Scientist: The binder, a nanobody, covers a patch on a DNA-binding protein from Arcobacteraceae, where two helical stretches flank a loop. Here are the two chains, each numbered straight through from its first residue.

Target sequence: MNLEEEKREIIEDINKMNTESRLWLNTKELSKYLKVSIPLLESWRAKAFGPAYSNLGKRKIIYLKKDIAEFIIYNKVKNL
Starting binder sequence: EVQLVESGGGLVQAGGSLRLSCVASGIIFGLLNVAWYRQPPGNERDWVATIGYSGIKYADSVKGRFTVSRDNAKNTLYLQMNSLEPEDTATYYCWDFFNEIWGQGTLVTVSS

Computed backbone of the complex, before any changes:
Amino acid sequence: MNLEEEKREIIEDINKMNTESRLWLNTKELSKYLKVSIPLLESWRAKAFGPAYSNLGKRKIIYLKKDIAEFIIYNKVKNL
Amino acid sequence: EVQLVESGGGLVQAGGSLRLSCVASGIIFGLLNVAWYRQPPGNERDWVATIGYSGIKYADSVKGRFTVSRDNAKNTLYLQMNSLEPEDTATYYCWDFFNEIWGQGTLVTVSS
């Protein structure tokens, strides 16, 4: 399975959270999807460890579903 | 297995510069989430900088003086340290977020 197919499958899995009408999740939704606490997601943002995000002002953070998928895929490390 | 090896530490006078290297052995995907930490003598490890998927971030204490960069062809992360101060004296470690592994560290001593 190629990387684009893997991303597509992850995005469709995220859509099962009743979010299909949007291309993005907020912090609370991402916390639920990844099973990672909101404080930990905030720490990841401060240190650039987590998925890419956009700050829309007034502390509104969105994560594009494609960036969430890439984070999941790219944080797998294969040892050869 | 993935291993991280730091090098480039040494003794330097205040105001000087030093470049540290962190070489990954094994195959990692792009070094996308690797950070520099430092441990001053007798203290806990403090976060210094990350070069990550969501961009590059620095601790406030090093902004403007330190620059992180990456050479993916060499599986190497760099930390350029300029305008060094005695407070920068520490053992510097690289840390891979994804594998949760640390390097052995390289000692930087900044003399006044």

What does that surface offer?

Colleague: A mix. The target's first helical stretch, Trp44 to Lys47, leads into a loop, Ala48 to Tyr53, with the Phe49 ring and exposed backbone. Across from it, the second helix offers Phe71 and Tyr74 between two charges, Glu70 and Lys78. On the binder, Asn33 in CDR1 and Thr50 in CDR2 hydrogen-bond to the backbone of Phe49 and Lys47, while Phe97 in CDR3 lies against Trp44, Phe49 and Phe71. Nobody has measured this binding: the structures and the outcomes we discuss are all computed predictions.

Scientist: Start with the binder's Tyr53, in CDR2. True or false: Tyr53→Asp makes the binder a weaker predicted binder of the target?

Colleague: True, it is predicted to become weaker. In the starting design, Tyr53 rests against the target's Ala52, Glu70 and Tyr74 and hydrogen-bonds to Glu70. With Asp53, the model finds no placement it can trust. A likely reason is charge: Asp brings a second negative group close to Glu70. The starting design stays the current lead.

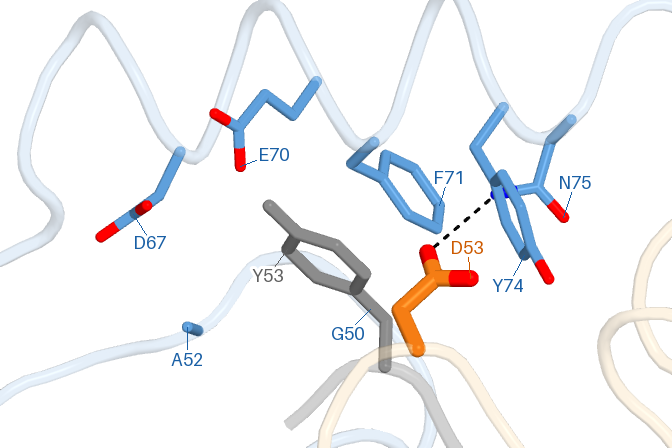
Close-up of Tyr53→Asp, with the old side chain in gray, the new one in orange and target residues including Ala52, Glu70 and Tyr74 in blue. Here and below, any dashes link polar atoms that lie close in one sampled model; the description keeps to bonds found in a majority of the models.

Scientist: Same position, opposite charge. If Tyr53→Arg were made, would predicted binding suffer?

Colleague: No, binding is predicted to improve, and by a wide margin. Arg53 keeps touching the target's Ala52 and trades the hydrogen bond to Glu70 for a salt bridge. It gives up the contact with Tyr74. Nearby, the binder's Asn33 now hydrogen-bonds to the backbone of Ala48 and Gly50 instead of Phe49, and Ser54 gains a hydrogen bond to the backbone of the target's own Tyr53. The pairing of opposite charges probably helps. This mutant becomes the current lead, so Arg53 is carried forward.

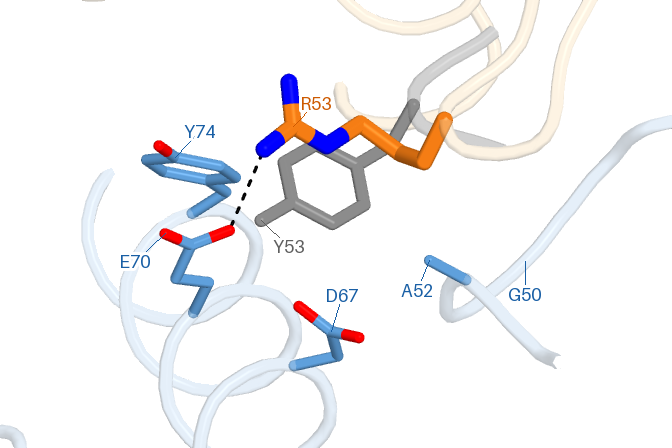
Close-up of Tyr53→Arg, with the target's Ala52, Glu70 and Tyr74 among the residues drawn.

Scientist: Now a double mutant: Phe29→Trp in CDR1 with Phe97→Val in CDR3. What's it likely to do to predicted binding?

Colleague: Likely diminish it, severely. Phe29 sits against the target's Leu3, Tyr74 and Val77, and Phe97 fills a spot among Trp44, Phe49, Gly50 and Phe71. The mutant has no reliable modelled pose, so its new contacts can't be read. Val97 is much smaller than Phe and has no ring, which may leave that aromatic spot underfilled, but the two swaps come together and neither can be blamed alone. The current lead keeps both Phe residues.

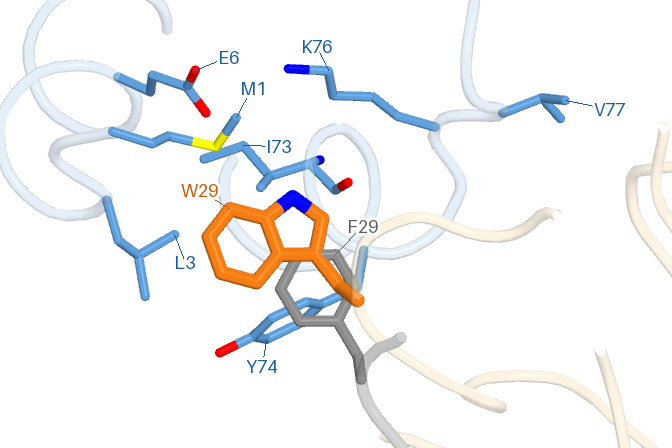
Close-up of Phe29→Trp, with the target's Leu3, Tyr74 and Val77 among the residues drawn.

Scientist: Another pair: Leu32→Val in CDR1 and Phe97→Arg in CDR3. Relative to the current lead, would it be expected to raise or lower binding?

Colleague: Lower it, most likely, and by a lot. Leu32 touches the target's Tyr74, while Phe97 has the aromatic neighbors just described. The mutant again has no dependable pose. Leu to Val is a small trim; Phe to Arg replaces a ring with a long, charged chain. The contacts don't show which swap matters, or whether it's the combination. The current lead is unchanged.

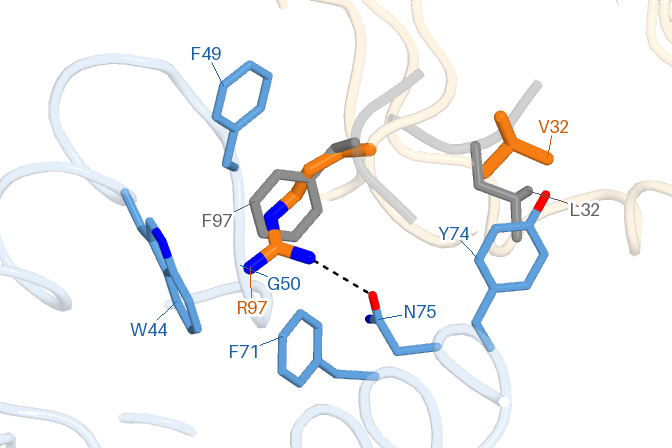
Close-up of Phe97→Arg and Leu32→Val, with the target's Trp44, Phe49, Phe71 and Tyr74 among the residues drawn.

Scientist: Take three together: Phe29→Asn, Arg53→Leu and Phe97→Arg. True or false: this mutant strengthens predicted binding?

Colleague: True, binding is predicted to improve, clearly though not dramatically. Asn29 keeps only the contact with the target's Tyr74. Leu53 gives up the salt bridge with Glu70 and lies against Phe71 and Tyr74 instead. Arg97 still touches Phe49 and Phe71, and adds hydrogen bonds to the backbone of Phe49 and to Asn75. One plausible reading is that greasy contact at 53 and new polar contacts at 97 repay what is lost, but no single swap can take the credit. Arg97 also appears in the failed pair with Val32, so its effect seems to depend on its surroundings. Asn29, Leu53 and Arg97 all enter the current lead.

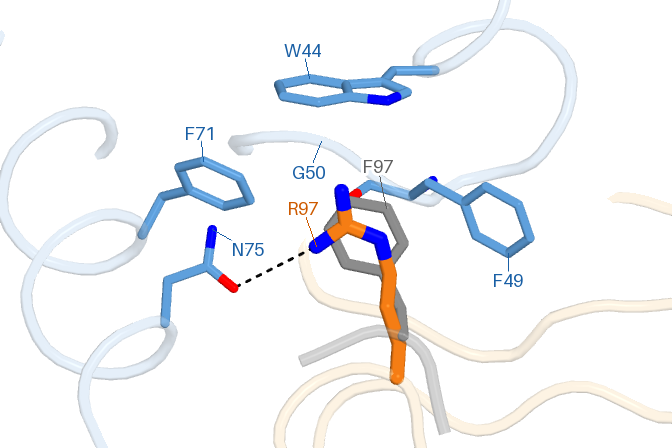
Close-up of Phe97→Arg, with the target's Trp44, Phe49, Phe71 and Asn75 among the residues drawn.

Scientist: Then test position 97 by itself. True or false: Arg97→Asn makes the binder a weaker predicted binder?

Colleague: False; predicted binding barely shifts. Asn97 is shorter, and it keeps contact with the target's Phe49 while losing Phe71 and both of Arg97's hydrogen bonds. In partial exchange, the binder's Asn33, Ala35 and Tyr37 all come up against Phe49, though Asn33 drops its hydrogen bond to the backbone of Ala48. Those added contacts may offset the losses. With no gain, the current lead keeps Arg97.

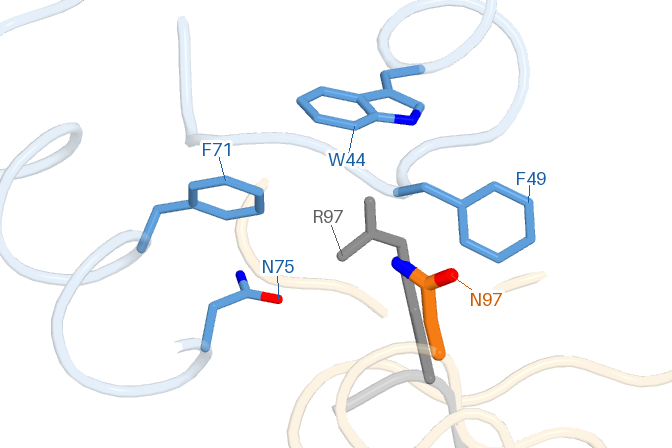
Close-up of Arg97→Asn, with the target's Trp44, Phe49, Phe71 and Asn75 drawn.

Scientist: On to CDR2. If Ser54→Arg were made, would predicted binding suffer?

Colleague: Yes, binding is predicted to suffer badly. Ser54 is a small residue tucked against the target's Tyr53. Arg54 leaves the model without a pose worth trusting. This is a lone swap, so the drop belongs to it. The likeliest problem is bulk: Arg is far larger than Ser. The current lead keeps Ser54.

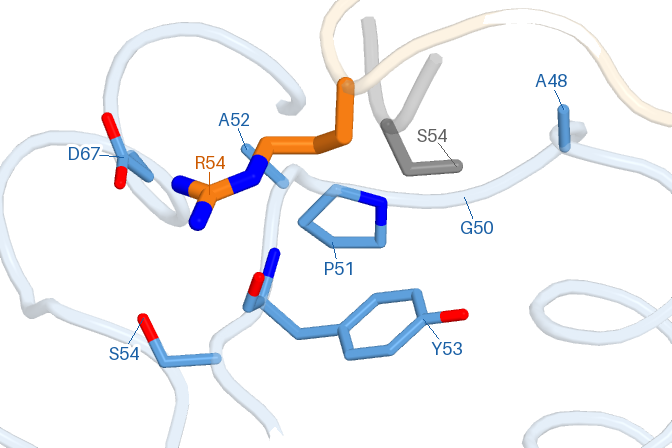
Close-up of Ser54→Arg, laid onto the earlier design's pose, with the target's Ala48, Pro51, Ala52 and Tyr53 among the residues drawn.

Scientist: Next, Leu53→Ile in CDR2 with Arg97→Val in CDR3. What's this mutant likely to do to predicted binding?

Colleague: Likely diminish it, by a large margin. In the current lead, Leu53 covers the target's Phe71 and Tyr74, and Arg97 combines contact with Phe49 and Phe71 with its hydrogen bonds. No firm pose emerges for the mutant. Val97 has no polar group in its side chain to replace those hydrogen bonds, which may contribute. Ile53 is as greasy as Leu but differently shaped, and its share of the loss can't be separated. Neither swap is kept.

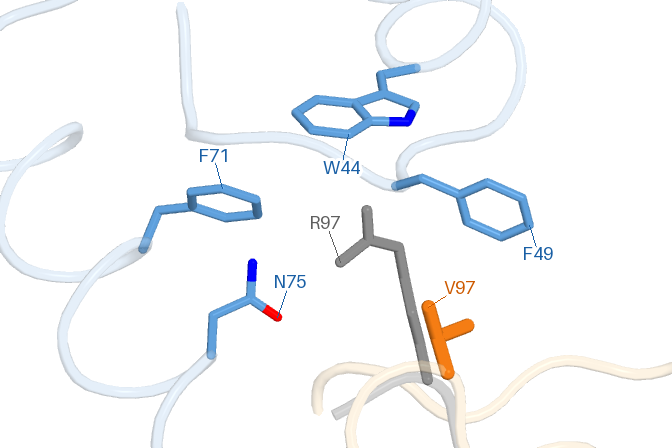
Close-up of Arg97→Val, laid onto the earlier design's pose, with the target's Trp44, Phe49, Phe71 and Asn75 drawn.

Scientist: Try a longer greasy side chain there. Relative to the current lead, would Arg97→Met be expected to raise or lower binding?

Colleague: Lower it, most likely, by a clear but not extreme amount. Met97 still touches the target's Phe49 and Phe71, just as Arg97 does. What goes is the polar part: the hydrogen bonds to the backbone of Phe49 and to Asn75, plus Asn33's hydrogen bond to the backbone of Ala48. Met can't make up for these with its nonpolar chain, so greasy contact alone seems insufficient here. Arg97 remains in the current lead.

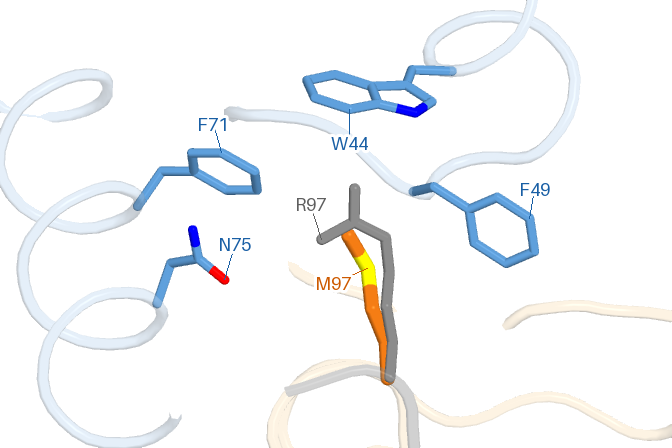
Close-up of Arg97→Met, with the target's Trp44, Phe49, Phe71 and Asn75 drawn.

Scientist: Now Ser54→Phe in CDR2 and Asn99→Asp in CDR3. True or false: the pair strengthens predicted binding?

Colleague: False; binding is predicted to get much weaker. Ser54 sits against the target's Tyr53, while Asn99 only grazes Lys78. The model can't place the mutant with confidence. Phe54 is another bulky replacement for Ser, consistent with the Arg54 result, so size is a reasonable suspect. Asp99 comes along with it, though, and its effect isn't isolated. The current lead stands.

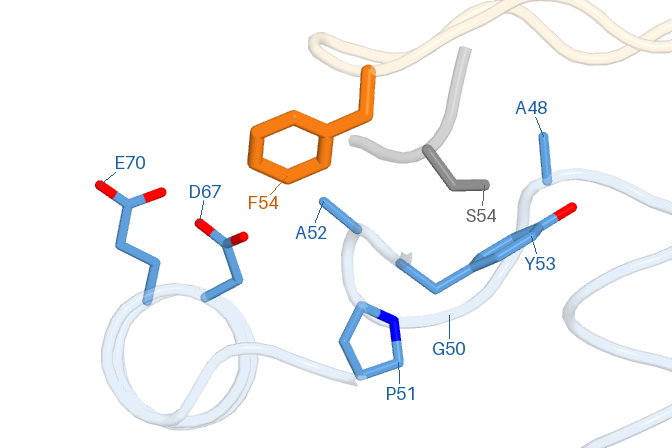
Close-up of Ser54→Phe, laid onto the earlier design's pose, with the target's Pro51, Ala52, Tyr53 and Glu70 among the residues drawn.

Scientist: A triple mutant: Gly52→Ser in CDR2, with Arg97→Lys and Phe98→Tyr in CDR3. True or false: it makes the binder a weaker predicted binder?

Colleague: True, it is predicted to become far weaker. Gly52 makes only a marginal contact with the target's Ala48. Arg97 has its hydrogen bonds and aromatic contacts, and Phe98 lies across Phe71, Tyr74 and Asn75. The mutant yields no convincing pose. Lys keeps Arg's positive charge, and Tyr keeps Phe's ring while adding a hydroxyl, so these look like mild changes. The contacts don't say which one does the damage. None is carried forward.

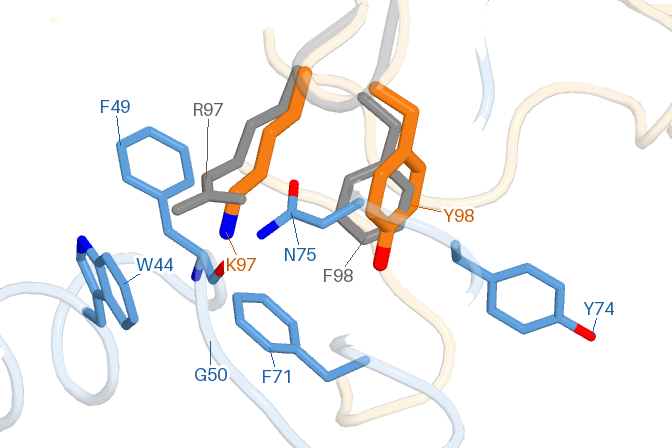
Close-up of Phe98→Tyr and Arg97→Lys, laid onto the earlier design's pose, with the target's Phe49, Phe71, Tyr74 and Asn75 among the residues drawn.

Scientist: Back to the CDR2 turn. If Ser54→Trp and Gly55→Val were made together, would predicted binding suffer?

Colleague: Yes, binding is predicted to suffer heavily. Ser54 touches the target's Tyr53, and Gly55 barely reaches Ala48. Both swaps add bulk, and the model offers no pose to rely on. Crowding is the likely explanation, in line with Arg54, but the pair doesn't divide the blame. Ser54 and Gly55 stay in the current lead.

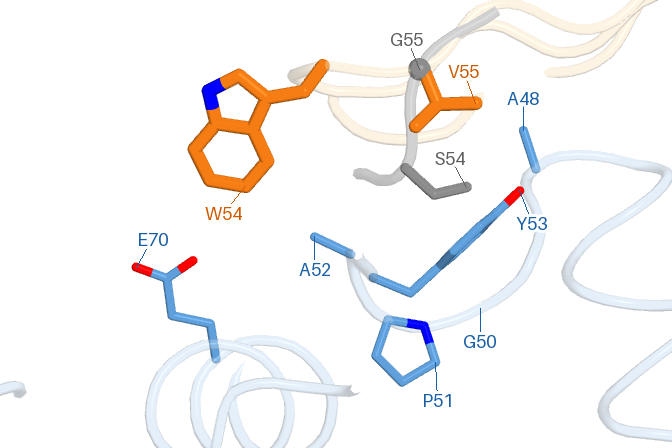
Close-up of Ser54→Trp and Gly55→Val, laid onto the earlier design's pose, with the target's Ala48, Pro51, Ala52 and Tyr53 among the residues drawn.

Scientist: Consider Ile27→Ala and Asn29→Phe in CDR1 with Leu53→Pro in CDR2. What's this mutant likely to do to predicted binding?

Colleague: Likely diminish it, drastically. Ile27 has no steady contact with the target in the current lead. Asn29 touches Tyr74, and Leu53 covers Phe71 and Tyr74. The mutant has no credible pose. Pro is rigid and may disturb the CDR2 loop, but that's only a suspicion with three swaps at once. The current lead is unchanged.

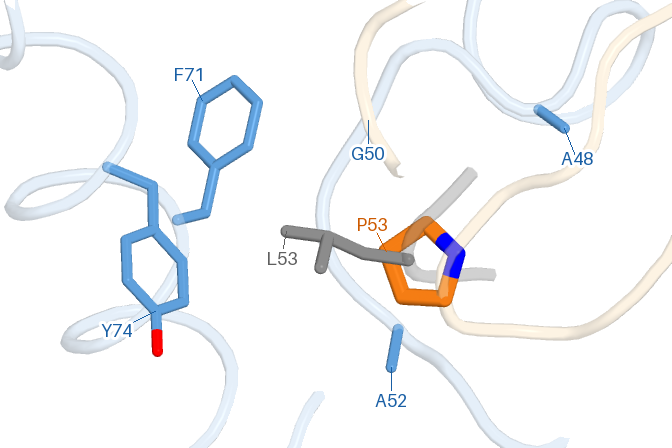
Close-up of Leu53→Pro, laid onto the earlier design's pose, with the target's Ala48, Ala52, Phe71 and Tyr74 among the residues drawn.

Scientist: Two modest trims: Leu32→Val in CDR1 and Thr50→Ser in CDR2. Relative to the current lead, would they be expected to raise or lower binding?

Colleague: Raise it, most likely, by a clear step. Val32 keeps the contact with the target's Tyr74. Ser50 keeps the hydrogen bond to the backbone of Lys47 but loses Thr50's contacts with Lys47, Ala48 and Phe49. Meanwhile the binder's Asn33 and Ala35 settle against Phe49. The smaller side chains may allow that closer fit, though the two effects can't be separated. Val32 was also in a failed pair earlier, so it isn't harmful in every setting. Val32 and Ser50 join the current lead.

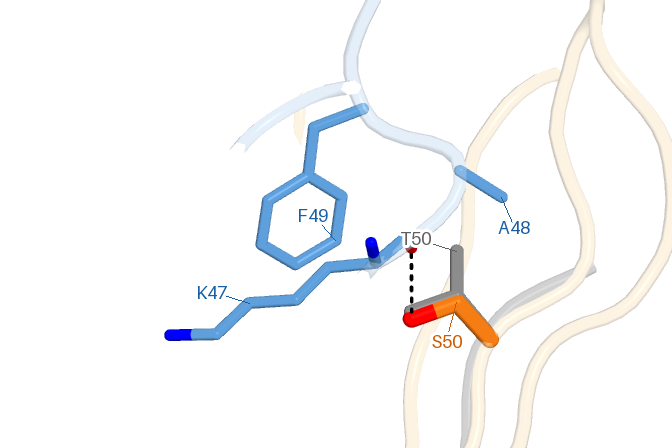
Close-up of Thr50→Ser, with the target's Lys47, Ala48 and Phe49 drawn.

Scientist: With those in place, return to CDR3. True or false: Arg97→Pro strengthens predicted binding?

Colleague: False; binding is predicted to get far weaker. Arg97 now hydrogen-bonds to the backbone of the target's Phe49 and touches Phe49 and Phe71. Pro97 touches only Phe49. Around it, Asn33 loses its hydrogen bond to the backbone of Ala48, Trp95 leaves Phe49, and Phe98 moves off Tyr74 and onto Phe49. Pro's rigid ring probably upsets the loop, since Asn97, which also loses Arg97's hydrogen bonds, costs almost nothing. Arg97 stays.

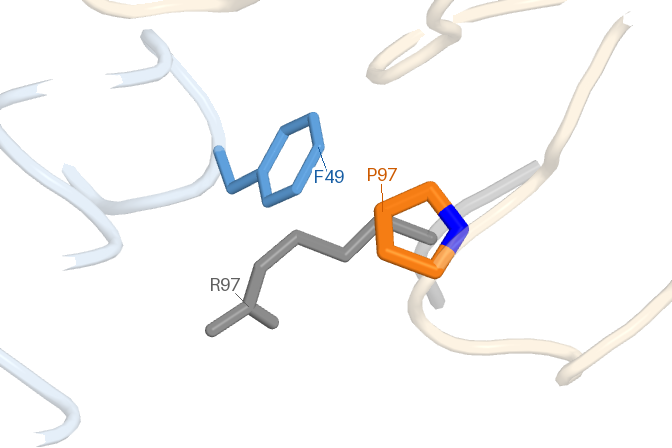
Close-up of Arg97→Pro, with the old binder laid onto the new pose and the target's Phe49 drawn.

Scientist: Now the CDR1 residue that faces the loop backbone. True or false: Asn33→Asp makes the binder a weaker predicted binder?

Colleague: True, it is predicted to become much weaker, from a single swap. Asn33 hydrogen-bonds to the backbone of the target's Ala48 and touches Phe49. Asp33 keeps Phe49 but hydrogen-bonds to the backbone of Gly50 instead. Arg97 loses its hydrogen bond to the backbone of Phe49, and Asn29 loses Tyr74. Asp is nearly the same size as Asn, so the added negative charge is the likely culprit. The current lead keeps Asn33.

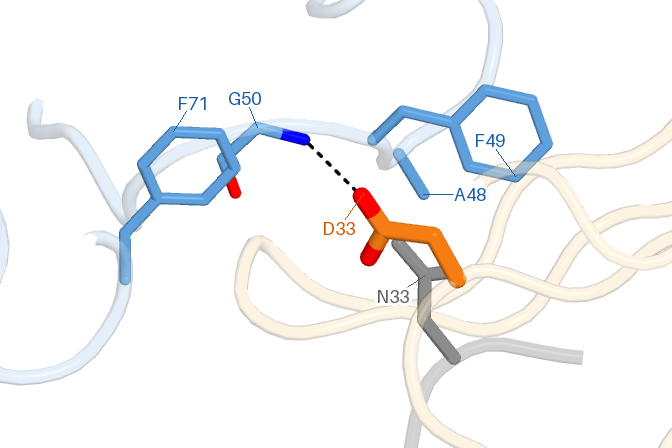
Close-up of Asn33→Asp, with the target's Ala48, Phe49, Gly50 and Phe71 drawn.

Scientist: If Asn33→Glu and Leu53→Ser were made together, would predicted binding suffer?

Colleague: Yes, binding is predicted to suffer greatly. Glu33, like Asp33, touches the target's Phe49 and hydrogen-bonds to the backbone of Gly50 rather than Ala48. Ser53 keeps Phe71, loses Tyr74, and gains hydrogen bonds to Asn75 and, through its own backbone, to Ala48. Asn29 and Val32 also lose Tyr74. Added charge at 33 and lost greasy surface at 53 could both contribute; the mutant doesn't separate them. Asn33 and Leu53 remain.

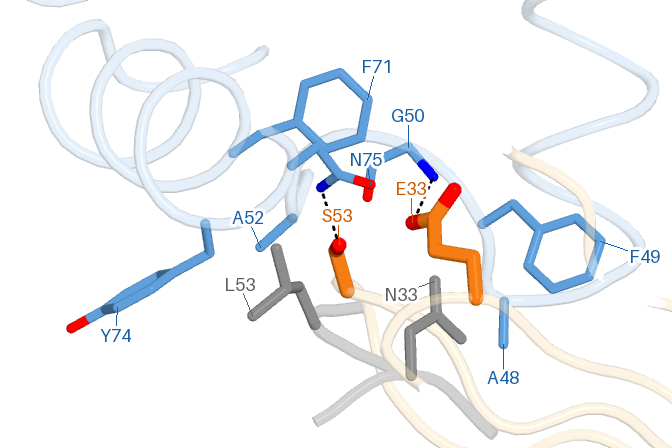
Close-up of Leu53→Ser and Asn33→Glu, with the target's Ala48, Phe49, Phe71 and Tyr74 among the residues drawn.

Scientist: And Ile28→Asp in CDR1, Leu53→Gly in CDR2 and Glu100→Tyr in CDR3? What's that mutant likely to do to predicted binding?

Colleague: Likely diminish it, by a large margin. Ile28 has no steady target contact, Leu53 covers the target's Phe71 and Tyr74, and Glu100 forms a salt bridge with Lys78. The model gives no trustworthy pose. Gly53 has no side chain to cover those rings, and Tyr100 has no negative charge to pair with Lys78. Either loss could matter, and Asp28 can't be cleared. The current lead is kept.

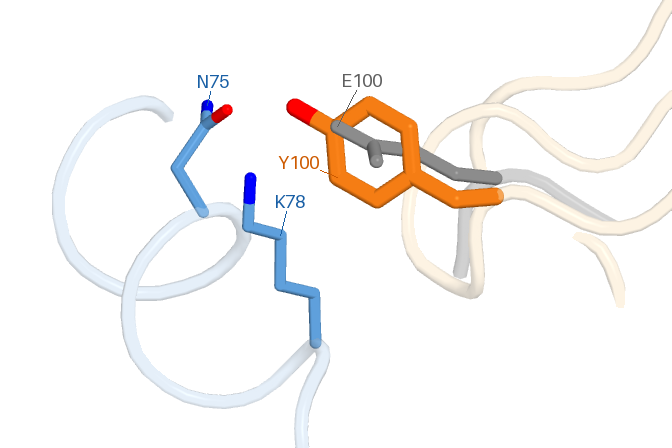
Close-up of Glu100→Tyr, laid onto the earlier design's pose, with the target's Asn75 and Lys78 drawn.

Scientist: So which design comes out best overall, and how does it differ from the start?

Colleague: The best is the mutant that brought in Val32 and Ser50. Against the starting design it carries Phe29→Asn, Leu32→Val, Thr50→Ser, Tyr53→Leu and Phe97→Arg, and it is predicted to bind far better.

Final binder sequence: EVQLVESGGGLVQAGGSLRLSCVASGIINGLVNVAWYRQPPGNERDWVASIGLSGIKYADSVKGRFTVSRDNAKNTLYLQMNSLEPEDTATYYCWDRFNEIWGQGTLVTVSS

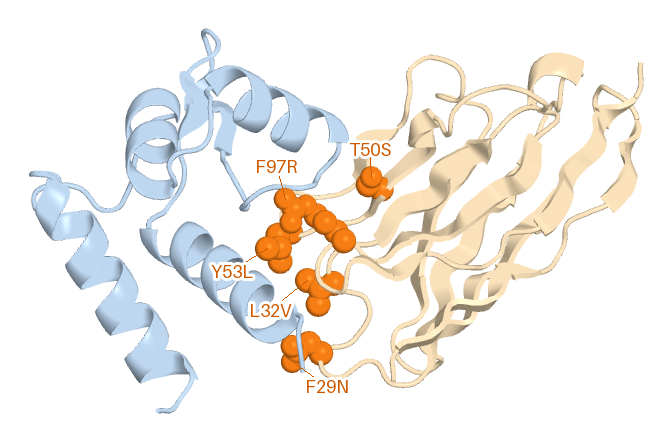
The whole final complex, with the target in pale blue, the binder in pale orange and the side chains that differ from the start as orange spheres.

Scientist: What does this target want from a binder, then?

Colleague: The predictions favor a neutral, polar Asn at 33, reaching the backbone of the target's loop beside Phe49. Asp there is costly by itself, and Glu fails in company. At 50, a small hydroxyl side chain that hydrogen-bonds to the backbone of Lys47 works, with Ser favored only as part of a pair.

At 53, facing Glu70, Phe71 and Tyr74, two solutions do well: Arg, which pairs with Glu70, and Leu, which covers the two rings, though Leu arrives with other swaps. Asp is the one to avoid. Ile, Pro, Ser and Gly appear only in failing combinations, so the case against each is weaker.

At 54, beside the target's Tyr53, keep Ser. Arg fails alone, and Phe and Trp fail in pairs, which all points to little room for bulk.

At 97, near Phe49 and Phe71, Arg and Asn are about equal in the one direct comparison. Met is worse and Pro much worse, while Val and Lys fail only alongside other swaps. Arg also fails once beside Val32, in an earlier background, so context counts.

Around these, Phe98 covers Phe71 and Tyr74, Trp95 and Ala35 meet Phe49, and Glu100 pairs with Lys78. They look worth keeping, but Trp95 and Ala35 are never varied, and Phe98 and Glu100 change only in combinations. The broader lesson the predictions favor is to match Glu70 and Lys78 with opposite charge or leave them alone, cover the rings, and keep side chains small where the loop comes close.